Mutating a nanobody against a DUF3024 domain-containing protein

The target was a DUF3024 domain-containing protein with this sequence: MKSKDIQKGTTPEQAHELLYKYHEFIRPPEEIRNKLDIGYSFDGRYIEFFEIRPDWTDKTIIRHHPYAKIRYVKAHGVWRLFWRRASGKWETYKPFPESSDLGDLLEVIDEDSYGCFKG

The starting nanobody, numbered sequentially along its chain, was: QVQLQESGGGLVQPGGSLRLSCAASGRLSGPNWMSWFRQAPGKEREFVAVALWGSGITFYADSVQGRFTVSRDDAKNTVYLQMNSLKPEDTAVYYCAIEVRLPDFSKTYYWGQGTQVTVSA

The predicted pose of the binder on its target:
């Protein structure tokens, strides 16, 4: 067993480094980031991922399109995963709603088995 | 681990067409960005087009939009660049590159050796 495999959960403090690494992994090639990029925010409790695109009609306007949200629940030491419905409302991602390991949720988003995040 | 081989370059008259191929050997797993770049003598390498493997997502440089089309044959591990309405300014060595996603949220890049496209009367 490798030492990194014994880590049992991700704290908000540890999340910063993991999110930085994950963000670099999911970004499209630098050459097209003016047409499509990925951003995120993290305030210690909420993580939000969004696509970054120029507006279709006015390319000087940059739009953020949120597609995934993750909330840290301190009382239980878990992260909860939400997806954005067409209505714009956030809903629990019922196929895999939570984990103490943030990396698990990032993998779920990346696999997108039900087309909920990047539809 | 992944090797890329471009082909299909050559000499063509203005207004003509060429189809470049980029065949990938080795195992490709997960979604991968495949790009075409070109470099004319004495100029910086420039982006031409990109496709996300396994989806319909493509983007083109403004200078080739509407004239060039990327397509793929997943069974052959091959990506194509169809170049129509060629102009002398399209003369360059064309390179394909693939961004391969790896475990542990890492990625790496592989480049082909290039194929020459010359557009002249």

All structures and binding outcomes described here were predicted by computation, and none was measured in an experiment.

In the first round, the nanobody mutation E99Y was predicted to impair binding severely. E99, in CDR3, had only grazed the target's R27 and P29, and with tyrosine there the complex could not be modelled reliably. The ring may have been too bulky, or the lost negative charge may have suited the nearby arginine. The starting design was kept.

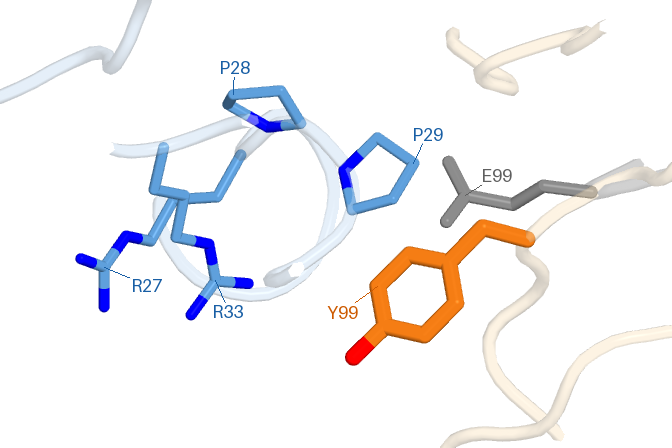
E99Y beside target R27, P28, P29 and R33, with the old side chain in gray, the new one in orange and the target's residues in blue. These views use one predicted model apiece and draw its polar contacts as dashes; the text follows the consensus of the predictions, so the two can differ.

Round 2 introduced F59W+R101Y, and predicted affinity was much lower. F59, in CDR2, had rested against target I32, K35 and L36, while R101, in CDR3, had lain against target F25 and formed a salt bridge with target D110. Tyrosine cannot supply that charge, and tryptophan may have crowded its neighbors. The variant had no dependable placement on the target to show which mattered more, and it was dropped.

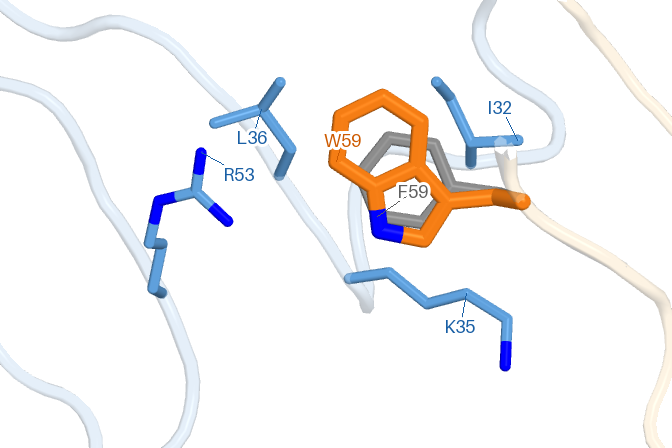
F59W laid onto the earlier design's pose, with target I32, K35, L36 and R53.

K107A, in round 3, was predicted to be harmful. This CDR3 lysine had contacted target F25 and donated hydrogen bonds to the target backbone at E24 and R27. Alanine removed a positive charge close to the target's R33, but it also removed the hydrogen-bonding group, and the binding mode became uncertain. The lysine's contacts apparently outweighed any repulsion, and K107 stayed.

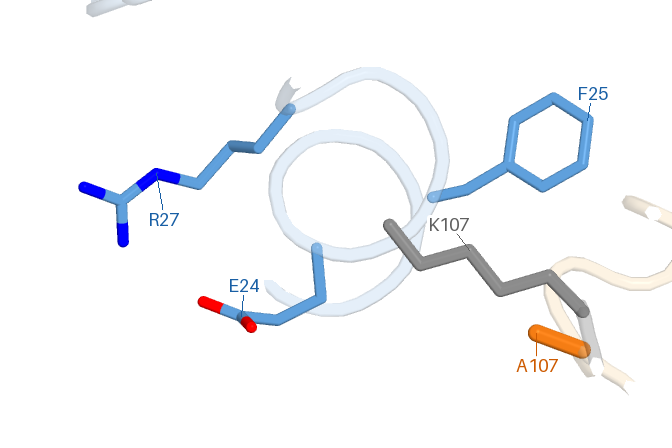
K107A superimposed on the earlier design's pose, near target E24, F25 and R27.

In round 4, R101W was computed to be strongly unfavorable. No convincing complex emerged, and arginine was retained. Tryptophan could in principle cover the target's F25, but it cannot form a salt bridge with the target's D110. The result suggested that a large aromatic surface was a poor substitute for a flexible side chain with a charged tip.

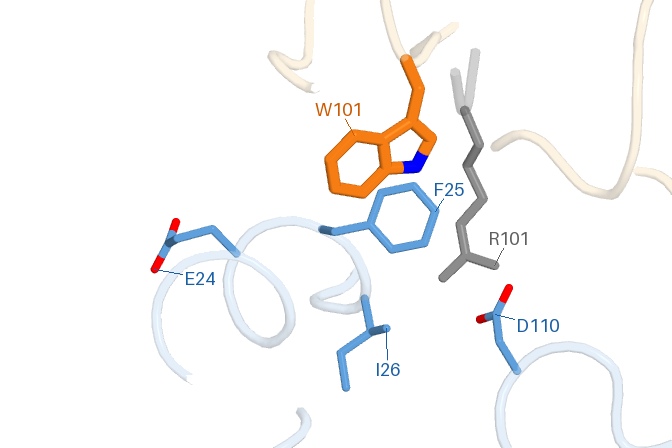
R101W laid onto the earlier design's pose, with target E24, F25, I26 and D110.

Round 5 combined F59L+F105M and gave lower predicted affinity than the starting design. F105, in CDR3, had nestled among the target's helical residues L18, K21, Y22, F25, L106 and E107. Both replacements were hydrophobic, yet the variant could not be positioned with confidence and was set aside. The flat shape of a ring probably mattered at one or both sites.

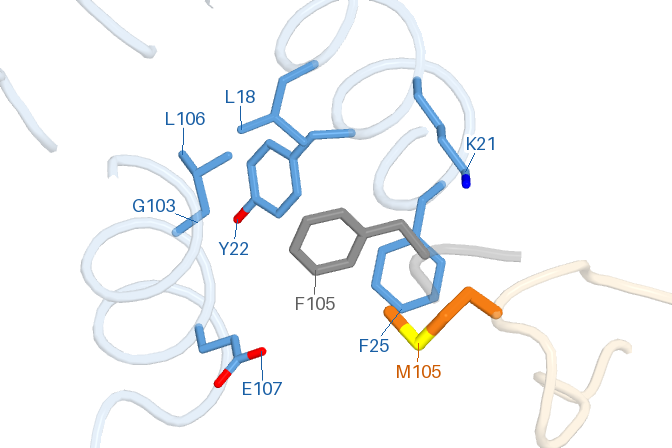
F105M overlaid on the earlier design's pose, among target L18, K21, Y22, F25, L106 and E107.

The mutations of round 6, L28T+S55G, were predicted to improve binding. Neither position 28 in CDR1 nor position 55 in CDR2 made a lasting contact with the target before or after, and the salt bridge from the nanobody's framework D62 to target K35 disappeared. The contacts therefore did not explain the gain, though a change in loop conformation was one possibility. Both mutations were carried forward in the best design so far.

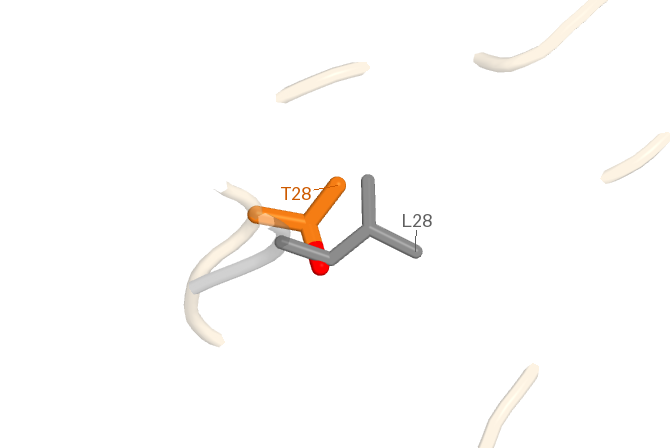
L28T, with no target residue close enough to be drawn.

Round 7 added K107Y+Y109F to that design and was predicted to be very harmful. K107 had been hydrogen-bonded to the target backbone at E24, F25 and R27, whereas Y109, also in CDR3, had only brushed target P29. Loss of the lysine's ammonium group, which suits a cluster of backbone carbonyls, seemed the likelier cause. The pair gave no reliable structure to confirm this and was discarded.

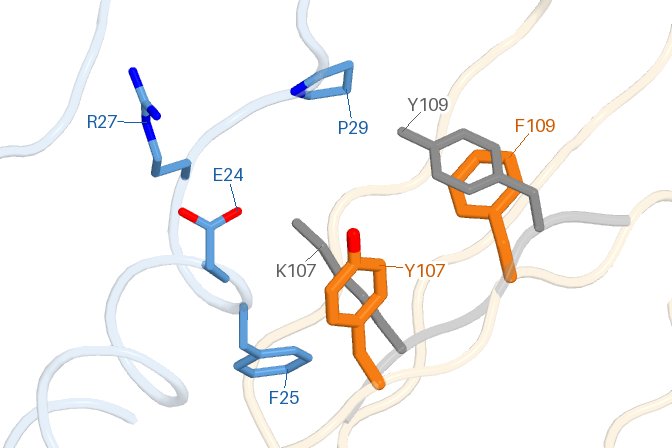
K107Y+Y109F with target E24, F25, R27 and P29.

With F105Q+Y109G in round 8, predicted affinity was far lower. Glutamine brought a polar amide to the position that had faced target L18, Y22, F25 and L106, and glycine may have loosened the end of CDR3. Either could explain why the nanobody found no well-defined fit, and neither was kept.

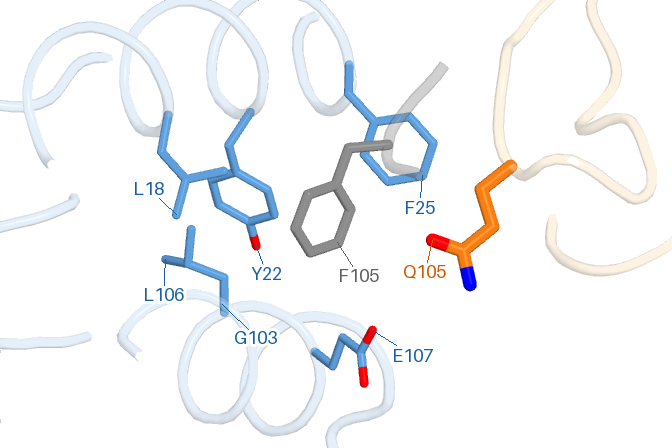
F105Q laid onto the earlier design's pose, with target L18, Y22, F25, L106 and E107.

Round 9 tested F59Y+D104I, which was computed to be highly unfavorable. Tyrosine added a hydroxyl to a ring that had lain against the target's nonpolar I32 and L36. D104, in CDR3, had made a backbone hydrogen bond to target K21, and a branched isoleucine might have distorted that stretch of the loop. The modelled complex was too uncertain to separate these effects, and the pair was rejected.

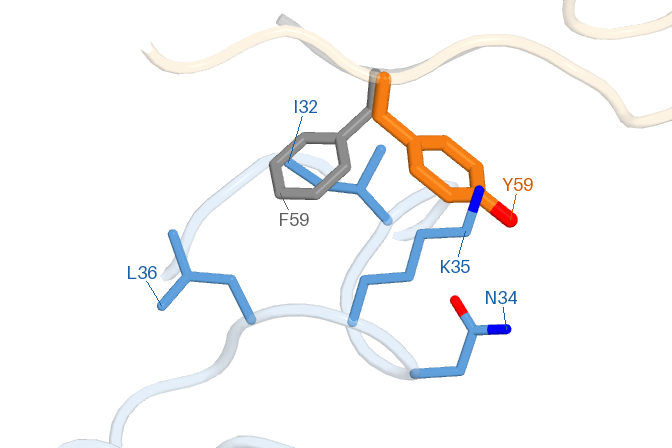
F59Y superimposed on the earlier design's pose, beside target I32, N34, K35 and L36.

L102D, in round 10, was predicted to impair binding greatly. This CDR3 leucine had made only glancing contact with target F25, too little to explain why the variant lacked a credible binding mode. Leucine may have supported the shape of the loop, or a charge may have been costly so near an aromatic surface. L102 remained.

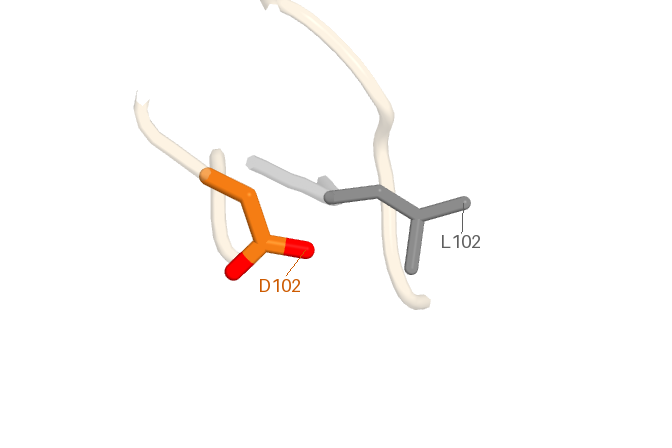
L102D, with no target residue near enough to appear.

In round 11, R101Q lowered predicted affinity sharply. Glutamine is polar and fairly flexible, but it is shorter than arginine and neutral, and the variant could not be placed reliably. Together with the tryptophan result, this pointed to a need for both reach and positive charge to span target F25 and D110. The mutation was not adopted.

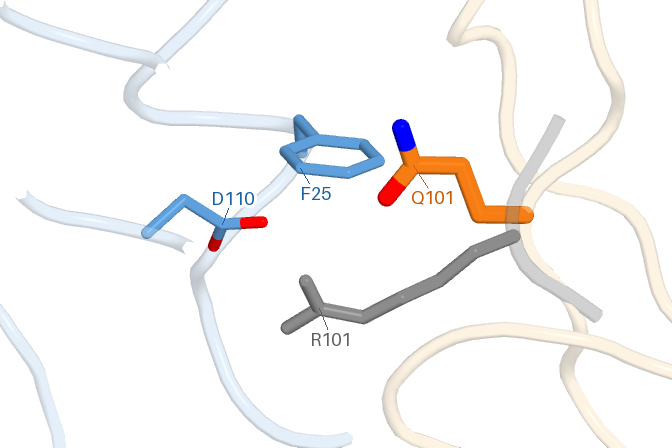
R101Q overlaid on the earlier design's pose, with target F25 and D110.

Round 12 paired V50T+F105L and was predicted to be strongly harmful. V50, in CDR2, had touched target I32, and threonine introduced a hydroxyl at that nonpolar contact. Leucine at 105 offered the target's helices less surface than phenylalanine had. Either change might have been responsible, but no trustworthy complex was obtained, and the best design so far stood.

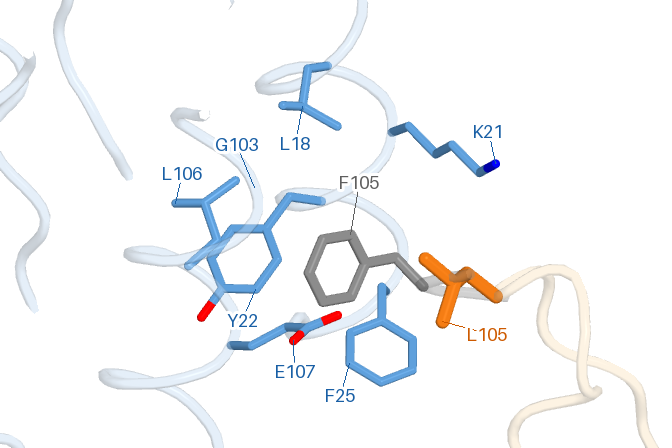
F105L laid onto the earlier design's pose, among target L18, K21, Y22, F25, L106 and E107.

D104G, in round 13, was computed to be favorable. The hydrogen bond to target K21 survived, as it came from the nanobody's backbone and needed no side chain. Glycine may have let CDR3 turn with less strain, a reading consistent with the poor result of the pair that included isoleucine here. D104G joined L28T+S55G in the best design so far.

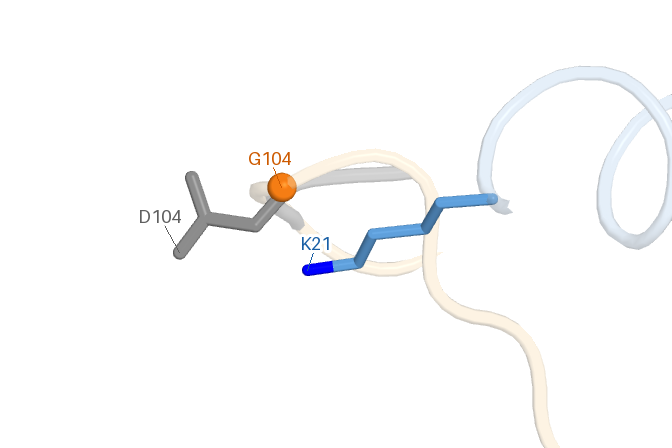
D104G beside target K21.

Round 14 brought W33M+L102R, and predicted affinity was much lower. The broad ring of W33, in CDR1, had covered target P28, P29 and I32, but methionine reached only P29. Arginine at 102 lost the leucine's light touch on target F25. Elsewhere, nanobody W53 gained a contact with target K118, while the hydrogen bonds from G104 to target K21 and from K107 to target E24 were lost. These changes suggested that the pair had shifted the nanobody on its site, and it was dropped.

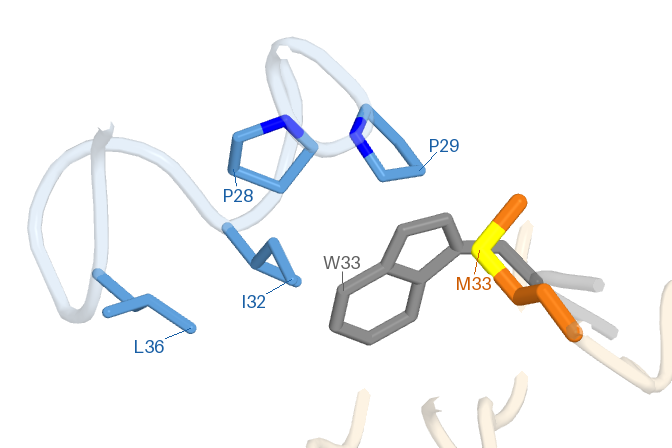
W33M with target P28, P29, I32 and L36.

In round 15, R101Y was tried alone and was predicted to impair binding severely. The variant had no clear docking arrangement, so tyrosine was damaging in the model even without the F59W that had accompanied it in round 2. Like tryptophan and glutamine, it lacked a charge to pair with target D110, the probable common cause. Arginine was kept.

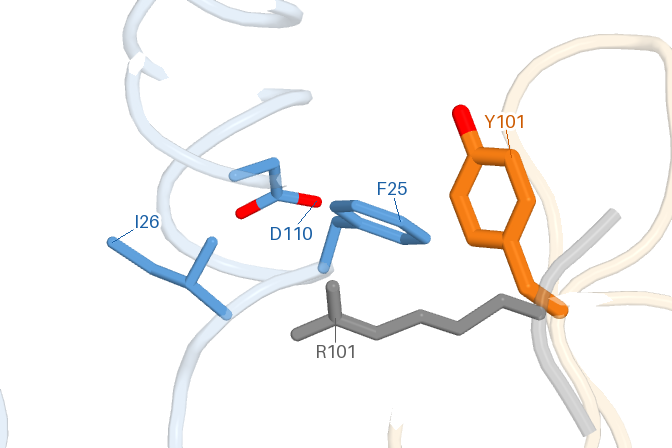
R101Y superimposed on the earlier design's pose, near target F25, I26 and D110.

G54S, in round 16, was predicted to be helpful. Neither glycine nor serine at this CDR2 position had a persistent contact with the target, so the contacts offered no explanation. Serine may have steadied a loop that had held consecutive glycines since S55G. The variant became the best design so far.

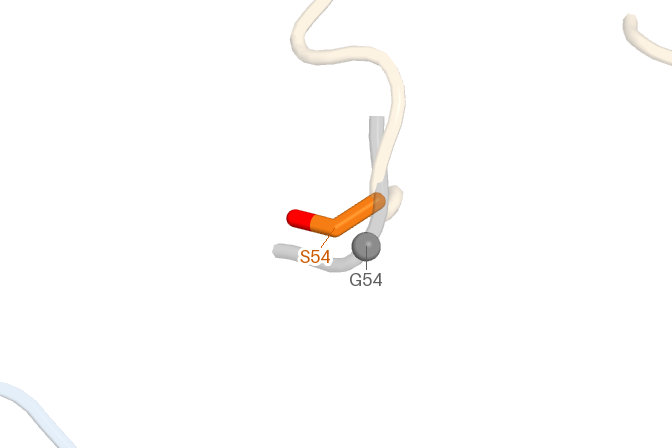
G54S, with no target residue within drawing range.

Round 17 introduced F105Y+Y109F, which was computed to be very unfavorable. Tyrosine at 105 kept contact with target L18, Y22 and F25 and reached K21, but lost L106 and E107. Position 109 no longer grazed target P29. In addition, nanobody W33 parted from target L36, and G104 lost its hydrogen bond to target K21. The added hydroxyl may have kept the ring from seating between the helices, although Y109F could also have contributed. Neither mutation was kept.

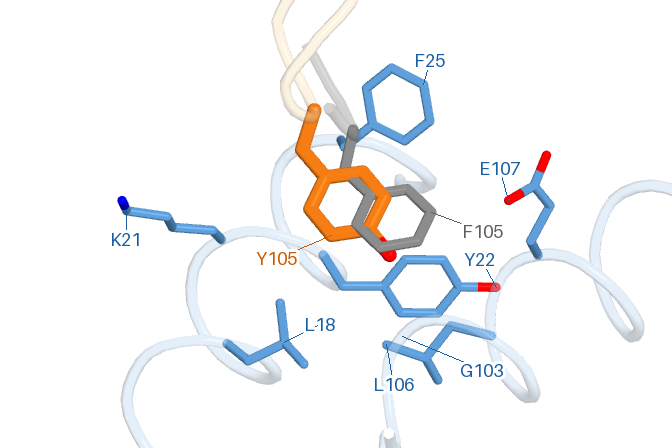
F105Y among target L18, K21, Y22, F25, L106 and E107.

The best design overall came from round 16 and carried L28T+G54S+S55G+D104G. Its interface was modelled with confidence, and its predicted affinity was much higher than that of the starting nanobody.

Its sequence was: QVQLQESGGGLVQPGGSLRLSCAASGRTSGPNWMSWFRQAPGKEREFVAVALWSGGITFYADSVQGRFTVSRDDAKNTVYLQMNSLKPEDTAVYYCAIEVRLPGFSKTYYWGQGTQVTVSA

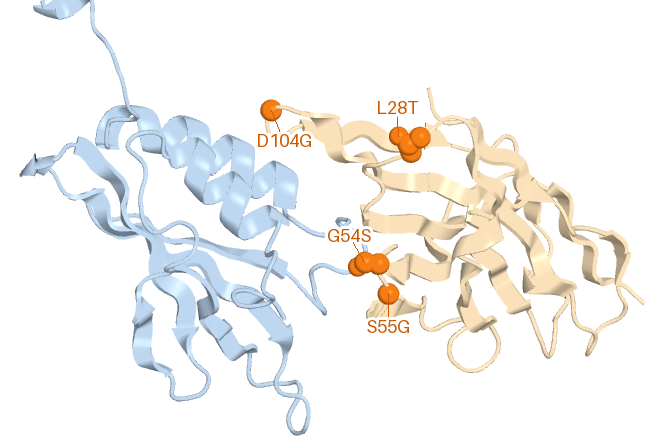
The whole final complex, with the target in pale blue, the nanobody in pale orange and the side chains that differ from the start as orange spheres.

Against this target, the predictions favored a CDR3 with arginine at 101 to lie along target F25 and pair with D110, phenylalanine at 105 to fit among target L18, Y22, F25, L106 and E107, and lysine at 107 to bond with the target backbone at E24, F25 and R27. Single mutations supported the choices at 101 and 107. Every replacement of F105 also fared worse, but each came with another mutation.

Along the target's loop from P28 to L36, the predictions favored aromatic and nonpolar side chains. Nanobody W33, V50, I57 and F59 covered this stretch, with framework F37 and F47 against target E31 and the backbone of Y60 bonded to target K35. Of these, only W33, V50 and F59 were mutated, always in pairs, so their individual requirements remained less certain.

The predictions argued against neutralizing nanobody positions 101 or 107, putting a charge at 102, placing tyrosine at 99, or reshaping the rings at the heart of the interface. They favored keeping the main contact side chains and using small residues at loop positions whose side chains did little direct binding: glycine at 104, serine at 54, and threonine at 28 together with glycine at 55.